Substitutions in a nanobody designed against a Bacillaceae DUF2487 protein

The target is a DUF2487 domain-containing protein from Bacillaceae, or possibly one domain of it: MKWTSKDISQYVQAKEYIDTVIIPLMPISFGDNIKTIASHGEYINILSYELERQFKGRVILLPPFSYIESDQAENKVAQLNNLSLHIKENNIKHVFLMTSDSSWSQKEQHLEGKLIWLPAIPLEDMEDKYKQKIIQDQMNQLLPMFIQKWQD

The starting nanobody, numbered sequentially along its chain, is: QVQLQESGGGLEQPGGSLRLSCATSGVSFDDYAIGWYRQAPGKQRELVATFVNAISIKYADFVEGRFTISRDNAKNTVYLQMNGLRPEDTAVYYCHALKFSDDSTEPYHYWGQGTQVTVSS

Modelled complex:
């Protein structure tokens, strides 16, 4: 399910089925690194969209959590945790935080969700058959992480 | 057209076992959450066990490991193995399918006719 009025109307009527939220972490920069930062965010969006597709019926994919890439870590963590805690207080058991920004990994112990860090792969320069293989290989690595948390 | 037909209910003693079957047609196990609800007299229907998607199962807390949901894709059949039966498990058990809609504000719910399970001393 995605964050839309139609999907959320269905979630409200089937809350016992949906216990997991995925939050893509979207870095924003208008500096010299703008192309690299946009590429990293696009990769996370592609993977998050595919996760929602494969786990349909159990997960809500939120709109990306946008943050200034160079912002102070304390500001970013505090805002993300406020969102994650709100979600957990409302019948959601699992919150997953998807990123290719390693600065989040340094603060993992302070986060109110499970951080999933993936090194960014620049898909825009690849033929479609290689893109699909990379996405599938990443799904095969991500699947056990979700299954393990659902068993906890 | 979705059709769900339960069987395997009956009378059992406390500590006994029953296996419920739900024959399905018009459902895909990839697109539907398929499982079991129950309704005791004077109570609301409550979830017992369900396949949520292709890889995950949910059980109600009151199941306490006594019941196991399974499926046979070749037979289009979902099973509920009930062990360690208690008098409070007495209810009508319904096969249920749920599909989230792409085009509606409401999920599609489908129910079987139900099968009675009675546990008495």
């Amino acid at each position: 399910m995605k964050w839309t009025s139609k999907d959320i109307s269905q979630y409200v009527q089937a809350k016992e089925y949906i216990d997991t939220v995925i939050i893509p972490l979207m870095p924003i920069s208008f500096g010299d690194n703008i192309k690299t930062i946009a590429s990293h965010g696009e990769y996370i969006n592609i993977l998050s969209y595919e996760l929602e597709r494969q786990f349909k019926g159990r997960v809500i994919l939120l709109p990306p959590f946008s943050y200034i890439e160079s912002d102070q870590a304390e500001n970013k963590v505090a805002q993300l945790n406020n969102l994650s805690l709100h979600i957990k207080e409302n019948n959601i058991k699992h919150v997953f935080l998807m990123t290719s920004d390693s600065s989040w990994s340094q603060k993992e112990q302070h986060l109110e969700g499970k951080l999933i860090w993936l090194p960014a792969i620049p898909l825009e320069d690849m033929e479609d058959k290689y893109k699909q293989k990379i996405i599938q290989d990443q799904m095969n690595q991500l699947l056990p992480m979700f299954i393990q948390k659902w068993q906890d | 057209q979705v059709q769900l037909q339960e069987s395997g209910g009956g009378l059992e003693q406390p500590g006994g076992s029953l296996r419920l079957s739900c024959a399905t047609s018009g459902v895909s196990f990839d697109d539907y959450a398929i499982g079991w609800y129950r309704q005791a007299p004077g109570k609301q229907r409550e979830l017992v066990a369900t396949f949520v998607n292709a890889i995950s199962i949910k059980y109600a807390d009151f199941v306490e490991g006594r019941f196991t949901i399974s499926r046979d894709n070749a037979k289009n059949t979902v099973y509920l193995q009930m062990n360690g039966l208690r008098p409070e498990d007495t209810a009508v058990y319904y096969c249920h399918a749920l599909k989230f809609s792409d085009d509606s504000t409401e999920p599609y719910h489908y129910w079987g006719q139900g099968t009675q399970v009675t546990v008495s001393s």

Every structure and outcome described here is a model's prediction, and none has been measured.

The first variant changes S to T at position 104 in the binder's CDR3. Once this substitution is introduced, the binder is predicted to be neither appreciably tighter nor weaker. Both residues hydrogen bond to target Q10 through the backbone, so an extra methyl group plausibly matters little. Binder K58 also comes to rest against target R58, with no evident benefit. The starting design remains the parent sequence.

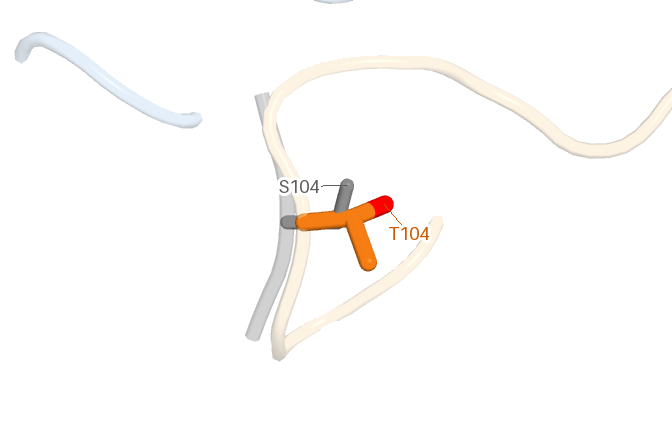
S to T at position 104, with the old side chain gray and the new one orange; target residues, blue in these close-ups, are too distant to appear here. Throughout, dashed lines are the polar contacts of just the one model drawn; the text follows the consensus of the predictions, so the two can differ.

Changing T to F at position 50 in CDR2 may render the binder far less potent than the parent sequence. T50 lies against target Y17, as do binder A33 and L98, and with phenylalanine the model finds no reliable way to dock the binder. The space around Y17 is probably too full for another ring. T50 stays.

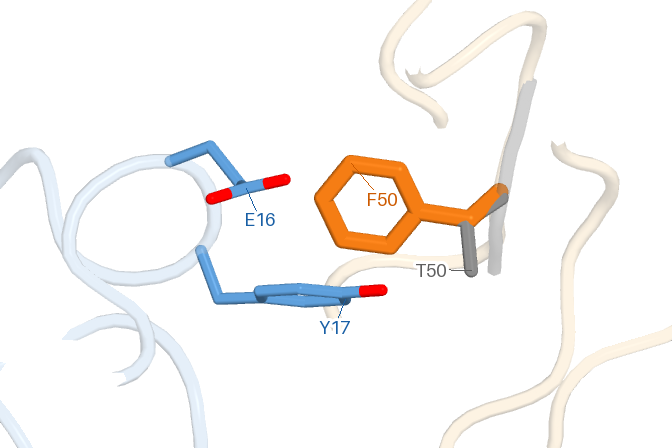
T to F at position 50, overlaid on the parent's pose, with target E16 and Y17.

Should E to L at position 106 in CDR3 be adopted, the target is expected to be held far more weakly. E106 leans on target Q13, whereas the leucine variant has no dependable binding mode. A purely hydrocarbon side chain may suit these polar surroundings poorly, though that one contact hardly explains so large a loss. E106 is kept.

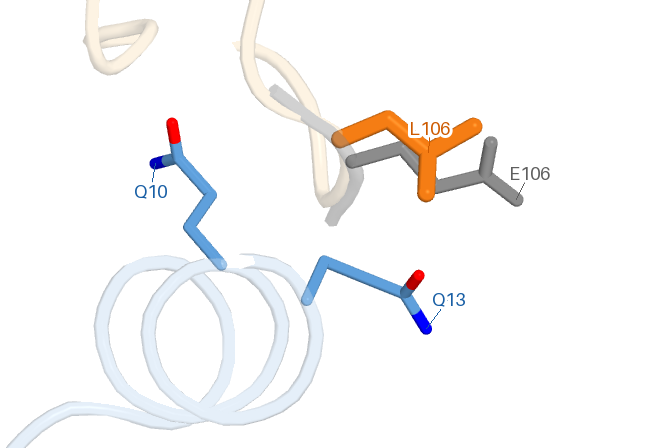
E to L at position 106, with target Q10 and Q13.

The next variant combines V to I at position 52 in CDR2 with T to S at position 105 and P to V at position 107 in CDR3. Together these substitutions boost predicted affinity. I52 keeps valine's contact with target R58 and also reaches G57. S105 still touches target K6 and hydrogen bonds through its backbone to Q13, but trades threonine's backbone bond to Q10 for one to S9. V107 sits against target Q10 and Q13 as proline did, and adds a backbone hydrogen bond to Q13, perhaps because valine has the amide hydrogen that proline lacks.

Nearby, the backbone of binder D102 now bonds to target K6, and E106 gives up its packing on Q13 while its backbone bonds to Q10. The loop seems to have settled differently along the target helix, but no single substitution can be credited. All three enter the parent sequence.

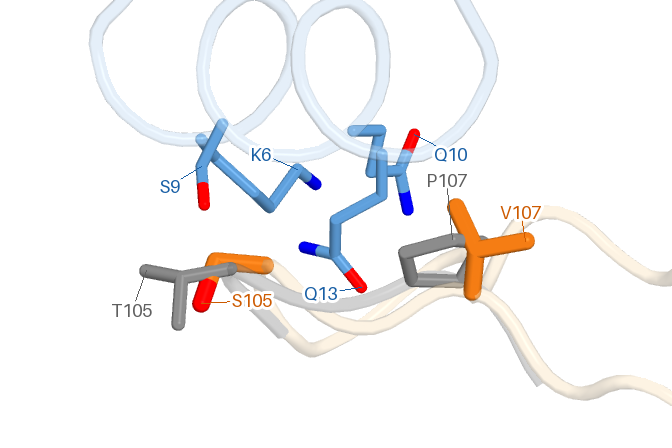
T to S at position 105 and P to V at position 107, with target K6, S9, Q10 and Q13.

Carrying E to I at position 106, the binder is predicted to be impaired relative to this new parent. The backbone hydrogen bond to target Q10 disappears, and isoleucine only grazes Q10 and Q13. The backbone bonds from binder D102 to target K6 and from S105 to S9 also go, as does the salt bridge between binder K58 and target D19, although binder D103 picks up a backbone bond to K6. Taken with leucine, this suggests that a branched, greasy side chain here unsettles the loop. The parent sequence is unchanged.

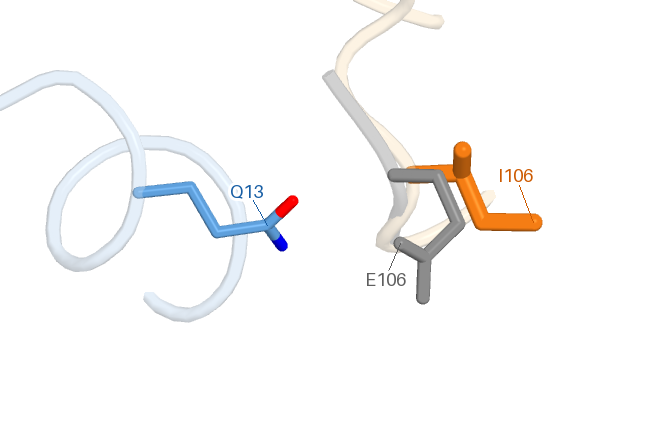
E to I at position 106, with target Q13.

For the variant with H to W at position 96 in CDR3, modelled binding deteriorates sharply. H96 hydrogen bonds to target Y17, and with tryptophan no convincing complex emerges. The larger ring system probably cannot make that bond in the space available, echoing the result at position 50. H96 stays.

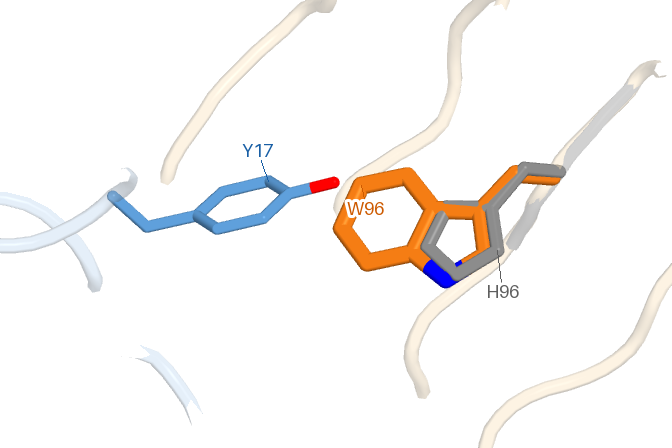
H to W at position 96, overlaid on the parent's pose, with target Y17.

Once D to F at position 102 in CDR3 is introduced, the binder is predicted to become weaker. Aspartate forms a salt bridge with target K56 and a backbone hydrogen bond to K6, while phenylalanine makes only glancing contact with either. The bridge from binder K58 to target D19 is lost too. An acidic side chain likely suits these two lysines better than an uncharged ring does, and D102 is retained.

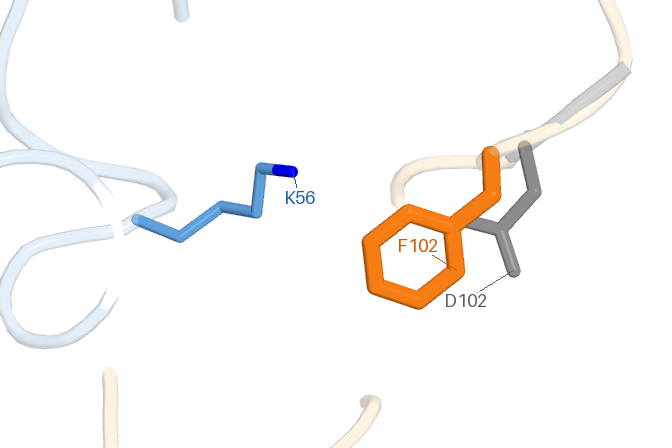
D to F at position 102, with target K56.

Changing S to F at position 104 may leave the binder much less potent. Serine's backbone bonds to target Q10, but the phenylalanine variant cannot be placed on the target with any certainty. Since threonine is tolerated, the loop may need a small or polar residue here to present its backbone to the helix. The parent sequence keeps S104.

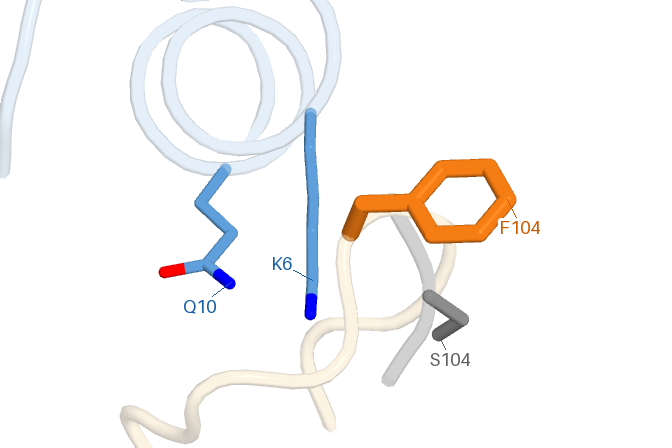
S to F at position 104, with target K6 and Q10.

Should F to Y at position 100 in CDR3 be adopted, the target is expected to be held more tightly. Both rings nestle among target M1, Q10, A14, I18 and G57, and the only other difference is that binder S105 loses its backbone bond to target S9. These contacts do not explain the gain, although tyrosine does preserve the aromatic shape while offering a hydroxyl to nearby polar groups. Y100 joins the parent sequence.

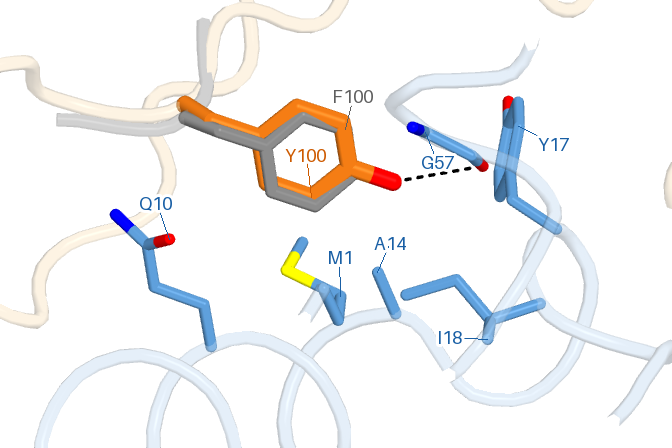
F to Y at position 100, with target M1, Q10, A14, Y17, I18 and G57.

The substitution of H to R at position 109 in CDR3 raises predicted affinity. Histidine scarcely reaches target Q13, whereas arginine hydrogen bonds to the Q13 backbone and forms a salt bridge with target E16. Its length and positive charge probably turn a marginal position into a useful one. R109 is carried forward.

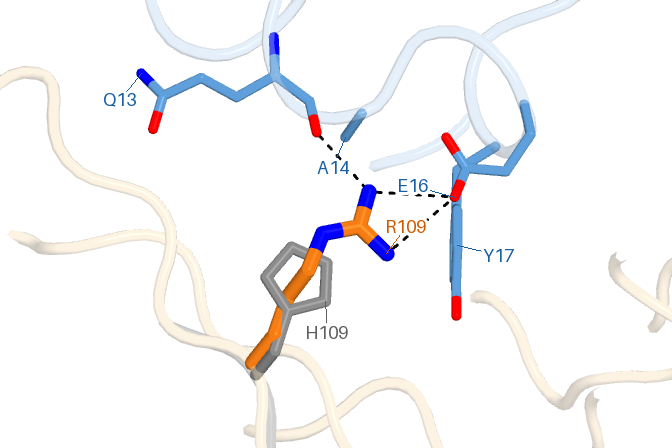
H to R at position 109, with target Q13, A14, E16 and Y17.

Carrying E to Q at position 106, the binder is essentially unchanged in computed binding. Glutamine keeps the backbone hydrogen bond to target Q10. It resembles glutamate in shape and polarity but is neutral, which suggests that the negative charge is dispensable. The parent sequence keeps E106.

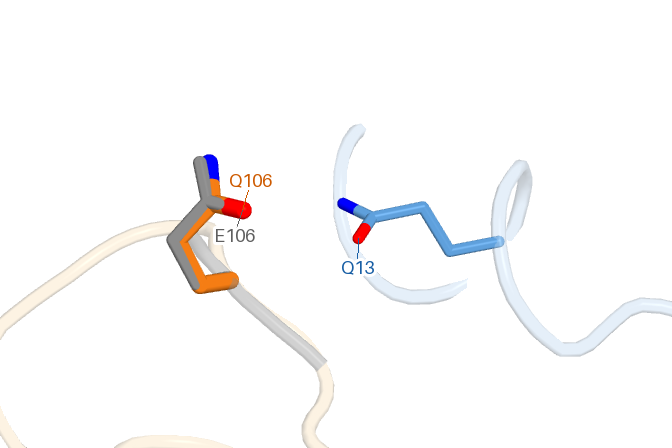
E to Q at position 106, with target Q13.

For the variant combining I to L at position 52, I to P at position 55 and R to Y at position 109, predicted binding falls steeply. In the parent's CDR2, I52 now lies against target Y17, G57 and R58, and I55 against Q54, F55 and L143, while R109 in CDR3 engages Q13 and E16. The variant yields no trustworthy complex. Leucine branches differently, proline constrains the backbone and tyrosine cannot form a salt bridge, so any of them could contribute. None is kept.

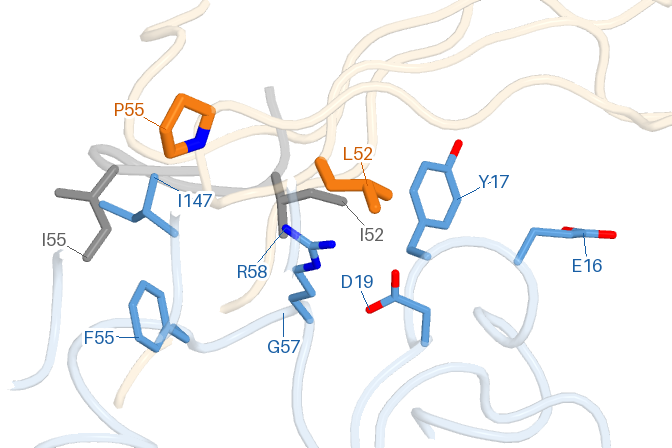
I to L at position 52 and I to P at position 55, with target E16, Y17, D19, F55, G57, R58 and I147.

Once A to E at position 33 in CDR1, N to Y at position 53 in CDR2 and S to R at position 101 in CDR3 are introduced, the binder is predicted to become far weaker. In the parent, A33 touches target Y17, N53 hydrogen bonds to the backbone of target K56, and the S101 backbone bonds to target Q10. The model cannot settle on a bound arrangement for the variant. Each replacement is larger and two add charge, so crowding is plausible, but their effects cannot be separated. The parent sequence stands.

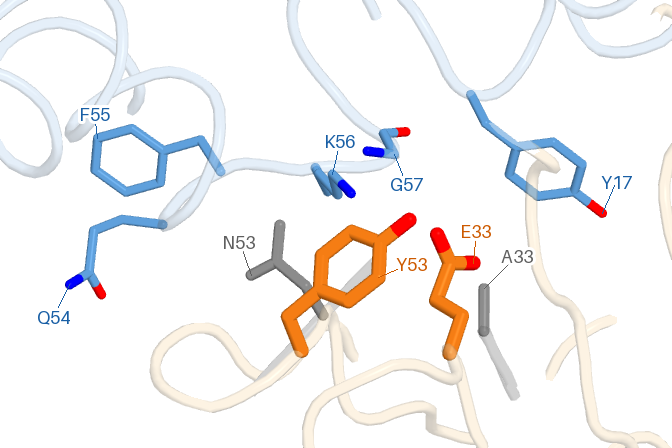
N to Y at position 53 and A to E at position 33, with target Y17, Q54, F55, K56 and G57.

Changing I to F at position 55, Y to M at position 100 and E to Y at position 106 may together render the binder less potent. The new phenylalanine keeps isoleucine's contacts and extends to target I147, and Y106 preserves the backbone bond to target Q10. M100 touches target M1, I18 and G57, but lacks tyrosine's packing on Q10 and A14 and the hydrogen bond that Y100 makes to the G57 backbone in the current parent.

Elsewhere, binder N53 bonds to the backbone of target F55, binder D102 recovers a salt bridge with target K56 that had lapsed in the parent, and binder V107 touches target A14. Added contacts evidently do not guarantee a better prediction. Losing the ring at position 100 is a plausible cause, though it is not tested alone. All three substitutions are set aside.

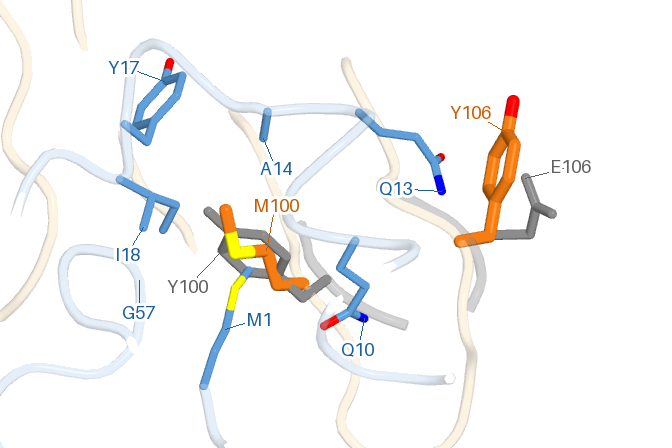
Y to M at position 100 and E to Y at position 106, with target M1, Q10, Q13, A14, Y17, I18 and G57.

Should E to R at position 106 be adopted, the target is expected to be held about as tightly as before. The backbone bond to target Q10 survives even this reversal of charge. With glutamate, glutamine and arginine comparable, and leucine and isoleucine poorer, polarity appears to matter more here than charge. E106 stays.

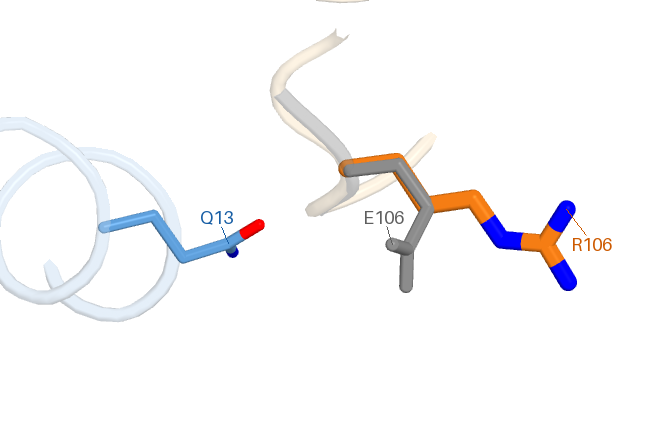
E to R at position 106, with target Q13.

The best design overall carries I52, Y100, S105, V107 and R109. It is predicted to bind far better than the starting nanobody, with a confidently modelled interface, and its sequence is: QVQLQESGGGLEQPGGSLRLSCATSGVSFDDYAIGWYRQAPGKQRELVATFINAISIKYADFVEGRFTISRDNAKNTVYLQMNGLRPEDTAVYYCHALKYSDDSSEVYRYWGQGTQVTVSS

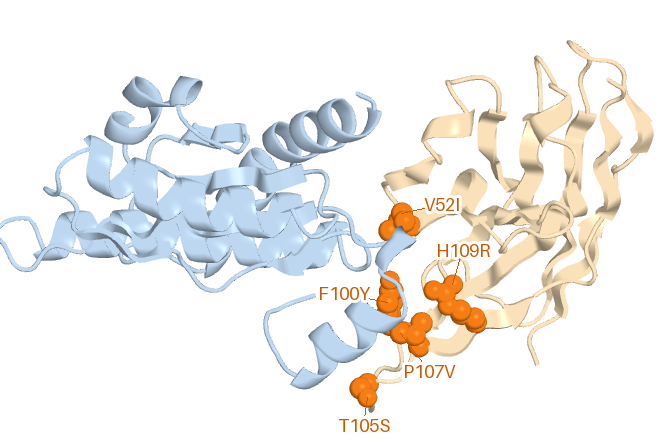
The final complex, with the target pale blue, the binder pale orange and the side chains that differ from the start as orange spheres.

Against this target, the predictions favor a CDR3 whose backbone hydrogen bonds to K6, Q10 and Q13 along the target's helix. That stretch of the binder does well with aspartate at 102, serine or threonine at 104 and a long polar side chain at 106, while S105 and V107 are supported only as a set with I52. Position 100 favors an aromatic ring, preferably tyrosine, between target M1, Q10, A14 and G57, and position 109 favors arginine reaching target E16.

Target Y17 is the other focus, surrounded by binder A33, T50, I52 and L98 and hydrogen bonded by H96. The best design also keeps hydrophobic I55 against target F55 and L143, and salt bridges from binder K58 and D61 to target D19 and K93, respectively. The predictions argue against bulky aromatic rings at binder positions 50, 96, 102 and 104, and against leucine or isoleucine at 106.